Substitutions in a nanobody modelled against a Pseudomonas protein

The target was a winged helix-turn-helix domain-containing protein from Pseudomonas.

Target sequence: MFGFSYADICLSALTRQVVCNARCVRLKPTGFNMLVFLMENAEQIVSRESLLFNVWGYSFDPGTKILEVQLNYLRKNLVTLQSSIVIQTIRGRGLRLYRSDVR

Starting nanobody, numbered sequentially along the chain: QVQLVESGGGLVQAGGSLRLACIASGRGAEDYPMAWFRQAPGKEREFVAAISRNGVVSYYGESVKGRFTISRDNAKNTVYLQMNRLKPEDTAVYFCAAIESFLLLLRDKNGAKFWGQGTQVTVSS

Structure prediction before any mutation:
Amino acid sequence: MFGFSYADICLSALTRQVVCNARCVRLKPTGFNMLVFLMENAEQIVSRESLLFNVWGYSFDPGTKILEVQLNYLRKNLVTLQSSIVIQTIRGRGLRLYRSDVR
Amino acid sequence: QVQLVESGGGLVQAGGSLRLACIASGRGAEDYPMAWFRQAPGKEREFVAAISRNGVVSYYGESVKGRFTISRDNAKNTVYLQMNRLKPEDTAVYFCAAIESFLLLLRDKNGAKFWGQGTQVTVSS
């Protein structure tokens, strides 16, 4: 139904596909939702607490590595897509999705 | 508490253009992603476009992709919808909406928190 776009990627909510130029991947639901939330907040720092709440519905930090697992999953898919998009860890603050000029 | 007022609707010939504006007021108005919806007579409300709170990410319904552009000016608390190459099937009341998040919009097409009263767009053949 929607096409979400930022920088060199476009998302399809209907199929959970991410397209970059001629390359395409289909993401699992949690990873897709996390990517949507990060893209909605592109170029802004998103805290761990905000990610846990908005992507998993947790109002507390479970102390597990669920966020880190999904972050690694997203980063691998962005590499496969050869996207210029980077998800940067900002130590002590959270994550920031943005378009990198550096290859 | 957020009030939304649309403007810019009217009568236009097919192939023409219109620009809608939505002025948001009230406490925290700038903290919302914004969207346009439309409703034609006898049809359910349809998503048109959405824009992130900082304006860098936009989304479009399939029927308007490539013809409509959503933008925002946060200094003026205003969201715009530029509508080009208008067709008679674009005839509808267009509503501005403040939404809680893009994730909620994906799950619930009625996921808007605040709605404007709407502005009529009529495209004649």

All structures and binding effects described here were predicted, and none was measured.

The interaction between the target and the S52H/L103V mutant was predicted to suffer greatly relative to the starting design. Binder Ser52, in CDR2, had only grazed target Glu40, while Leu103, in CDR3, had rested on Asn33 of a target helix. The mutant could not be placed reliably. Histidine may have been too large or valine too short, but the effects were not separated. The starting design remained the current lead.

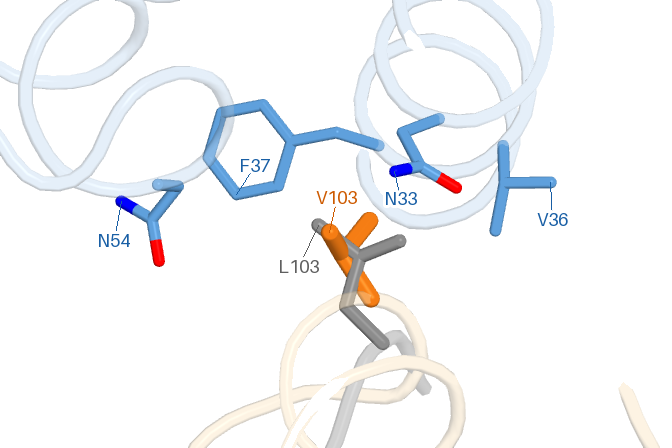
L103V is shown near target Asn33, Val36, Phe37 and Asn54, with the old side chain in gray, the new one in orange and target residues in blue. In every panel, a dashed line is a polar contact in that particular model; the text follows the consensus of the predictions, so the two can differ.

For Y59V/L105I, computed binding was about level with the current lead, which was kept. Binder Tyr59, in CDR2, had lain against Gly3 and Phe4 of a target strand, and valine retained the Phe4 contact. Neither leucine nor isoleucine at CDR3 position 105 touched the target steadily. A smaller hydrophobic side chain against Phe4 appeared sufficient in this pose.

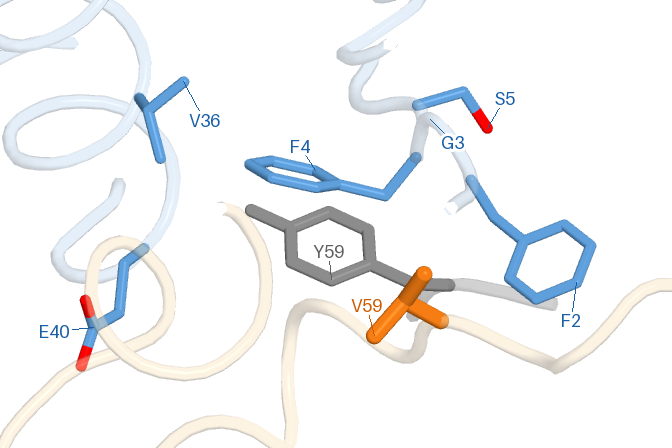
Y59V is shown with target Phe2, Gly3, Phe4 and Ser5.

The modelled complex with V56G/S58T/L106M was likely looser than with the current lead. In the binder's CDR2, Val56 had contacted target Tyr6 and Glu43, and Ser58 had brushed Phe4 and Ser5. Binder Leu106, in CDR3, had occupied a hydrophobic patch formed by target Phe2, Phe4, Ala13 and Val36. With no dependable pose, the loss could not be traced to any one substitution.

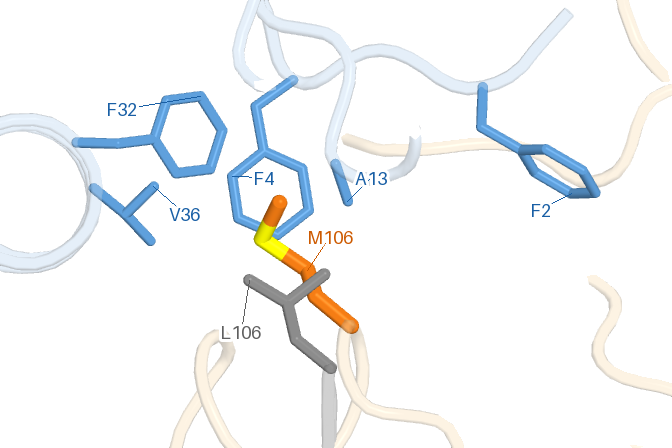
L106M is shown among target Phe2, Phe4, Ala13, Phe32 and Val36.

With Y59H/L105V, the binder was expected to bind worse than the current lead, and its placement was uncertain. Binder Leu105 had no steady contact to lose, whereas Tyr59 had covered target Gly3 and Phe4. Histidine, being more polar, may have suited that surface less than tyrosine or valine, although an indirect effect of L105V was also possible.

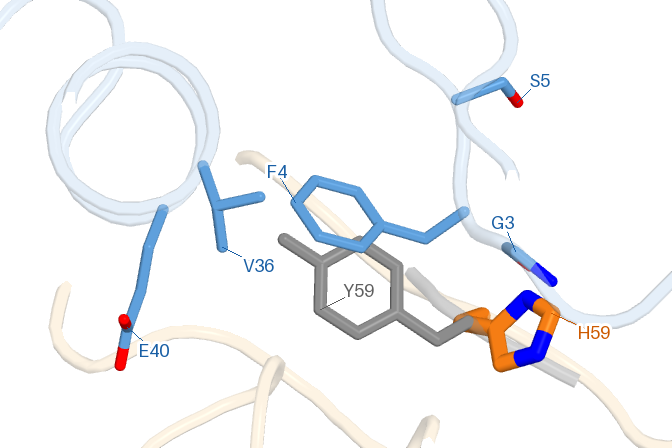
Y59H is shown beside target Gly3, Phe4 and Ser5.

The predicted interaction suffered with Y59F/L106E, and no clear binding arrangement emerged. Phenylalanine preserved the ring that binder Tyr59 had set against target Gly3 and Phe4 in the current lead. Glutamate, however, put a charge where Leu106 had met the target's hydrophobic patch. Burying a carboxylate without a partner is costly, which made L106E the more plausible cause.

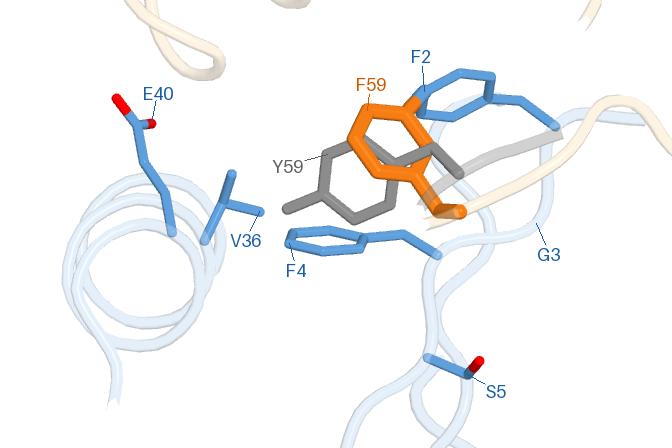
Y59F is shown with target Gly3, Phe4, Val36 and Glu40.

For Y59R/L103D, computed binding showed a large loss relative to the current lead. Both substitutions introduced charge at binder packing positions, Tyr59 against target Gly3 and Phe4, and Leu103 against Asn33. The new contacts could not be established, but charged groups may have been poor replacements for side chains that shed water easily.

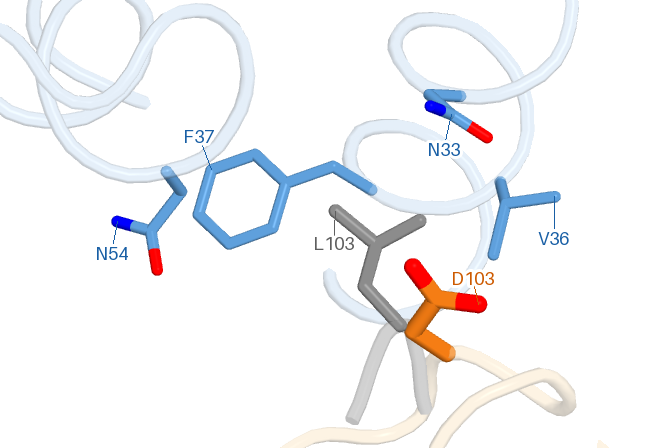
L103D, laid onto the earlier design's pose, is shown near target Asn33, Val36, Phe37 and Asn54.

The complex with N54Y/S58Y/F102H was predicted to be much looser than with the current lead. Binder Asn54 had hydrogen-bonded to the backbone of target Ala42, and Ser58 had lightly touched Phe4 and Ser5. Binder Phe102 had leaned on target Glu40 and bonded to it through its own backbone. The mutant's pose was unresolved, leaving a lost hydrogen bond, crowding by the tyrosines and poorer packing all possible.

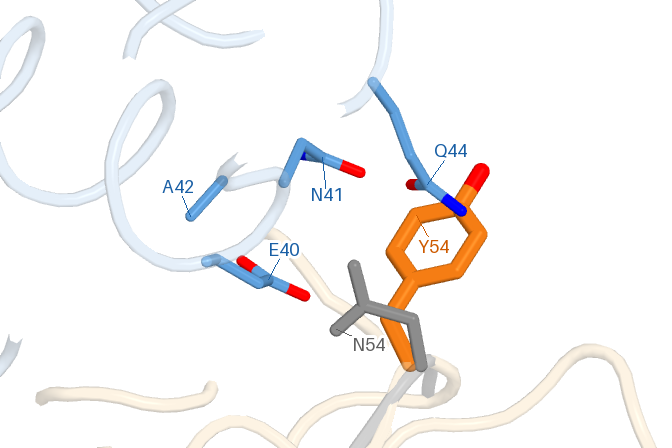
N54Y, overlaid on the earlier design's pose, is shown with target Glu40, Asn41, Ala42 and Gln44.

With S52W/F102Q, the binder was expected to bind far worse than the current lead. Both binder positions had faced target Glu40, Ser52 marginally and Phe102 closely. No trustworthy model of the mutant complex resulted. Tryptophan may have lacked room, and glutamine, though still capable of the backbone hydrogen bond, offered no aromatic surface.

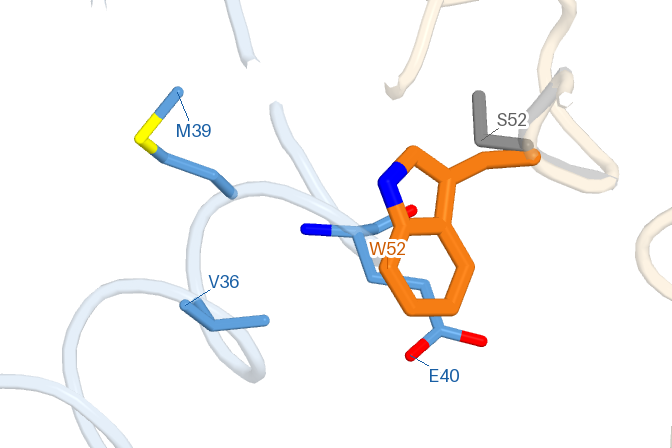
S52W, placed on the earlier design's pose, is shown with target Val36, Met39 and Glu40.

The modelled interaction suffered heavily with S52K/L105Y compared with the current lead. Binder Ser52 had sat at the edge of target Glu40, so lysine might in principle have formed a salt bridge, but there was no reliable pose to support one. As with histidine and tryptophan, size at position 52 was a possible problem. A contribution from tyrosine at the previously unengaged position 105 could not be excluded.

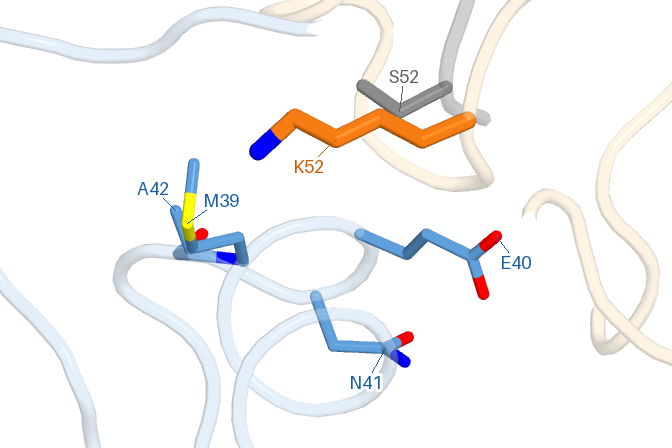
S52K is shown near target Met39, Glu40, Asn41 and Ala42.

For Y59D/L103G, the computed result was a steep loss of binding relative to the current lead, with no well-defined pose. The binder gave up both the ring that had met target Gly3 and Phe4 and the side chain that had met Asn33. Removing nonpolar surface opposite both the strand and the helix probably left too little to hold it in place.

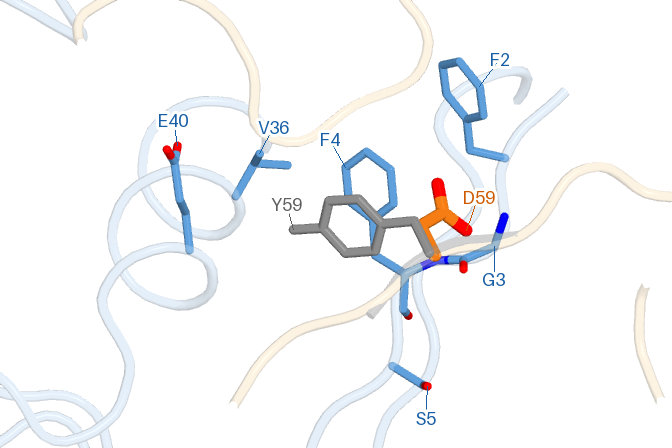
Y59D, laid onto the earlier design's pose, is shown with target Phe2, Gly3, Phe4 and Ser5.

The modelled complex with S52W/L106R was likely far looser than with the current lead, which was still the starting design. Tryptophan again replaced the binder's small serine near target Glu40, and arginine replaced the leucine against Phe2, Phe4, Ala13 and Val36. The geometry was uncertain, but the result was consistent with limited room at position 52 and a penalty for either charge at 106.

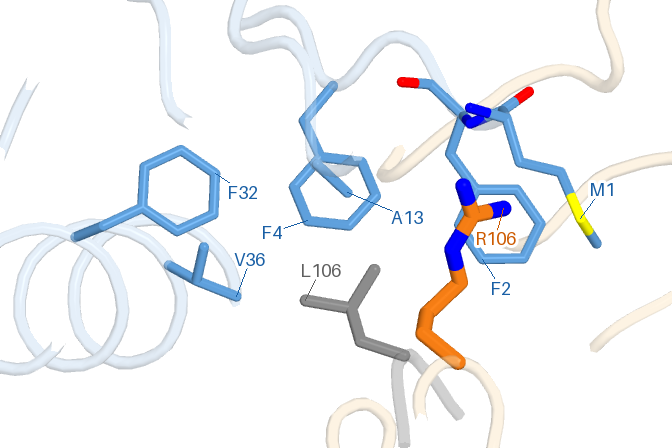
L106R, overlaid on the earlier design's pose, is shown among target Phe2, Phe4, Ala13, Phe32 and Val36.

With A57 and M106 introduced by V57A/L106M, the binder was expected to bind better, and this mutant became the current lead. Binder Val57 had contacted target Tyr6, whereas Ala57 contacted Phe4. Met106 kept leucine's contacts with target Phe4, Ala13 and Val36 but not Phe2, which also lost its contact with binder framework residue Phe47. These contacts did not readily explain the gain, and neither substitution was tested alone. Flexible, nonpolar methionine at least seemed compatible with the patch, suggesting that the earlier V56G/S58T/L106M loss depended on its accompanying substitutions.

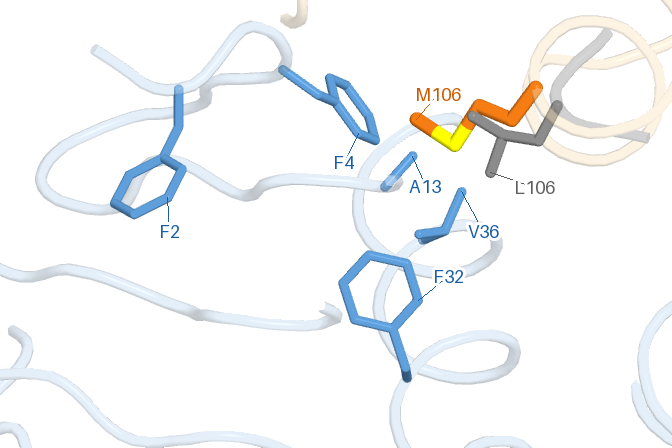
L106M is shown with target Phe2, Phe4, Ala13, Phe32 and Val36.

The interaction with V56G/K109L/N110D was predicted to suffer badly, so the current lead was retained. In that lead, binder Val56 had touched target Tyr6, Ala42 and Glu43, while Lys109 and Asn110, in CDR3, had no lasting contacts. The mutant could not be positioned with confidence. Loss of the valine's packing may have mattered here, as may a change in the shape or charge of CDR3.

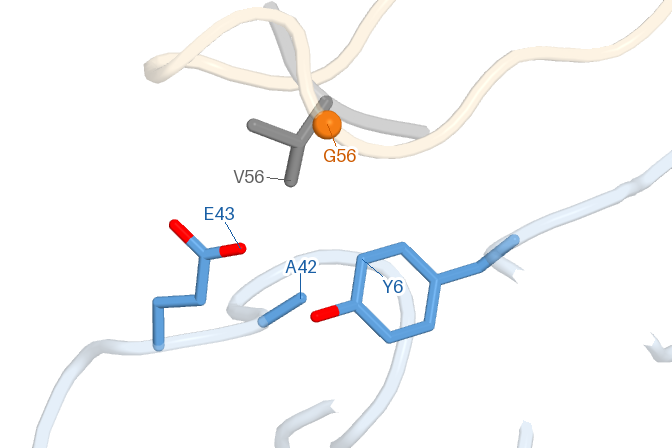
V56G is shown beside target Tyr6, Ala42 and Glu43.

For S52R/A57Y, computed binding fell far below that of the current lead, and the new contacts were undetermined. Two small binder residues, Ser52 near target Glu40 and Ala57 against Phe4, had become bulky ones. Crowding was a reasonable inference, since every larger residue tried at position 52 had accompanied a large loss, though always alongside another substitution.

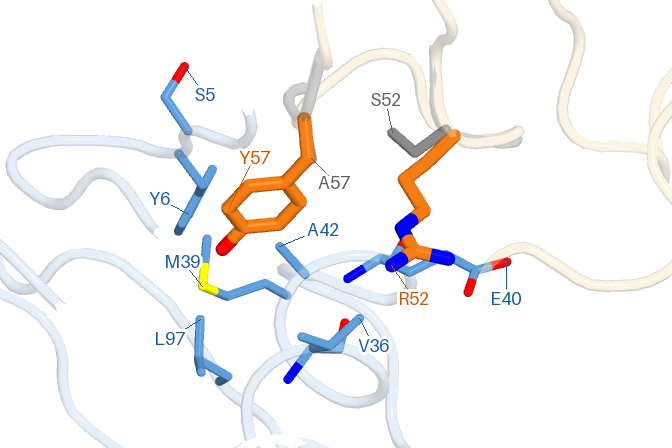
A57Y and S52R, placed on the earlier design's pose, are shown with target Ser5, Tyr6, Met39, Glu40 and Ala42.

The modelled complex with P33I/V56G/A112P was likely far tighter than with the current lead, and the mutant took its place. In CDR1, binder Pro33 had scarcely reached target Glu40, whereas Ile33 packed against it. Gly56 gave up valine's contacts with target Tyr6, Ala42 and Glu43, and CDR3 position 112 had no steady contact before or after.

The pose also shifted. Binder Tyr59 gained packing against target Tyr6 and Met39, plus a hydrogen bond to the Met39 backbone. In exchange, binder Arg53 lost its hydrogen bond to target Asn41, binder Asn54 lost its bond to the Ala42 backbone, and Ala57 left Phe4. The isoleucine contact and the closer seating of Tyr59 may have outweighed these losses, but no single substitution could be credited. V56G had also appeared in two poorer mutants, so its effect may have depended on context.

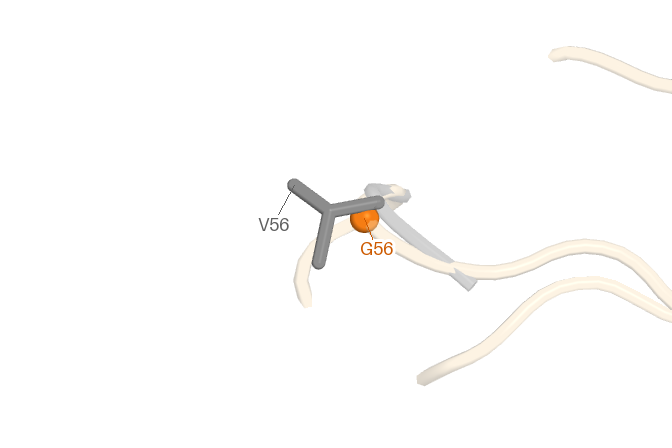
V56G is shown with the old binder laid onto the new pose and no target residue close enough to be drawn.

With G56D/L103R, the binder was expected to bind far worse than the current lead. Binder Gly56 had no steady contact, but Leu103 had packed against target Asn33, Val36, Phe37 and Asn54, with its backbone hydrogen-bonded to Glu40. No convincing pose was found. Arginine probably suited this partly hydrophobic site poorly, and aspartate may have restricted a CDR2 conformation that glycine allowed.

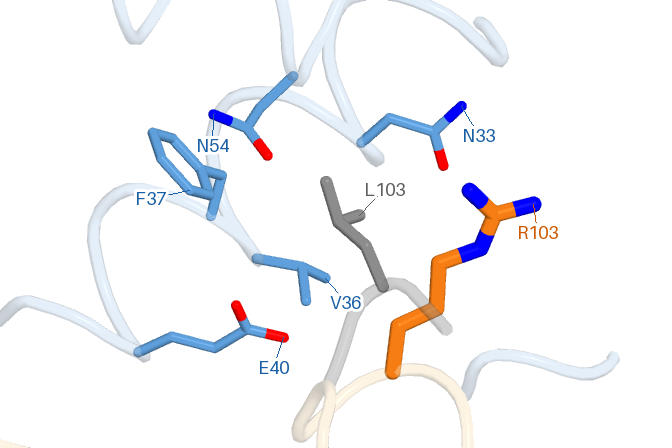
L103R is shown with target Asn33, Val36, Phe37, Glu40 and Asn54.

The best design overall carried P33I/V56G/V57A/L106M/A112P. It was predicted to bind far better than the starting design, with moderate confidence in the modelled interface.

Final sequence: QVQLVESGGGLVQAGGSLRLACIASGRGAEDYIMAWFRQAPGKEREFVAAISRNGGASYYGESVKGRFTISRDNAKNTVYLQMNRLKPEDTAVYFCAAIESFLLLMRDKNGPKFWGQGTQVTVSS

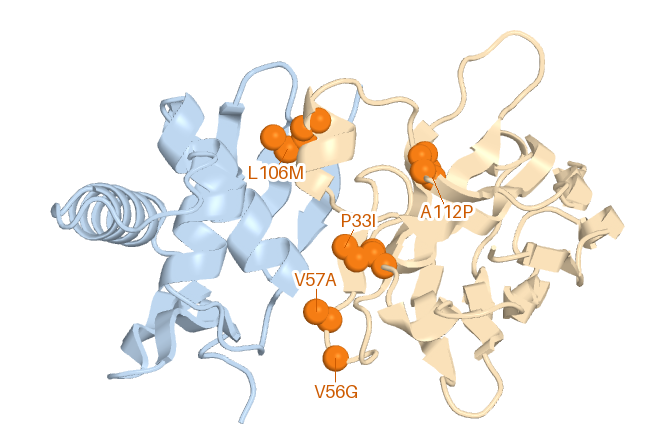
The whole final complex is shown with the target in pale blue, the binder in pale orange and the side chains that differ from the start as orange spheres.

The predictions favored nonpolar coverage of the target's N-terminal segment and the helix around Val36. In CDR3, binder Met106 contacted target Phe2, Ala13, Phe32 and Val36, Phe102 covered Phe2, Phe4, Val36 and Glu40, and Leu103 lay along the helix. Binder Phe47 and Leu105 added contacts with Phe2. Target Glu40 was the polar focus, met by packing from binder Ile33 and hydrogen bonds from Ser101 and the backbones of Phe102 and Leu103.

In CDR2, the favored design had tyrosine at position 59, packing against target Phe4, Tyr6, Met39 and Glu40 and hydrogen-bonding to the backbones of the last two. Positions 52, 56 and 57 were small, with Ala57 against target Tyr6. Nearby, binder framework residues Tyr60, Glu62 and Lys65 engaged target Ser5.

The predictions disfavored mutants with bulk at binder position 52, charge at 59, 103 or 106, a shorter side chain at 103, or a polar replacement for Phe102. Because every mutant combined substitutions, these preferences remained inferences, together pointing to a compact CDR2 around Tyr59 and a hydrophobic CDR3 whose backbone could reach Glu40.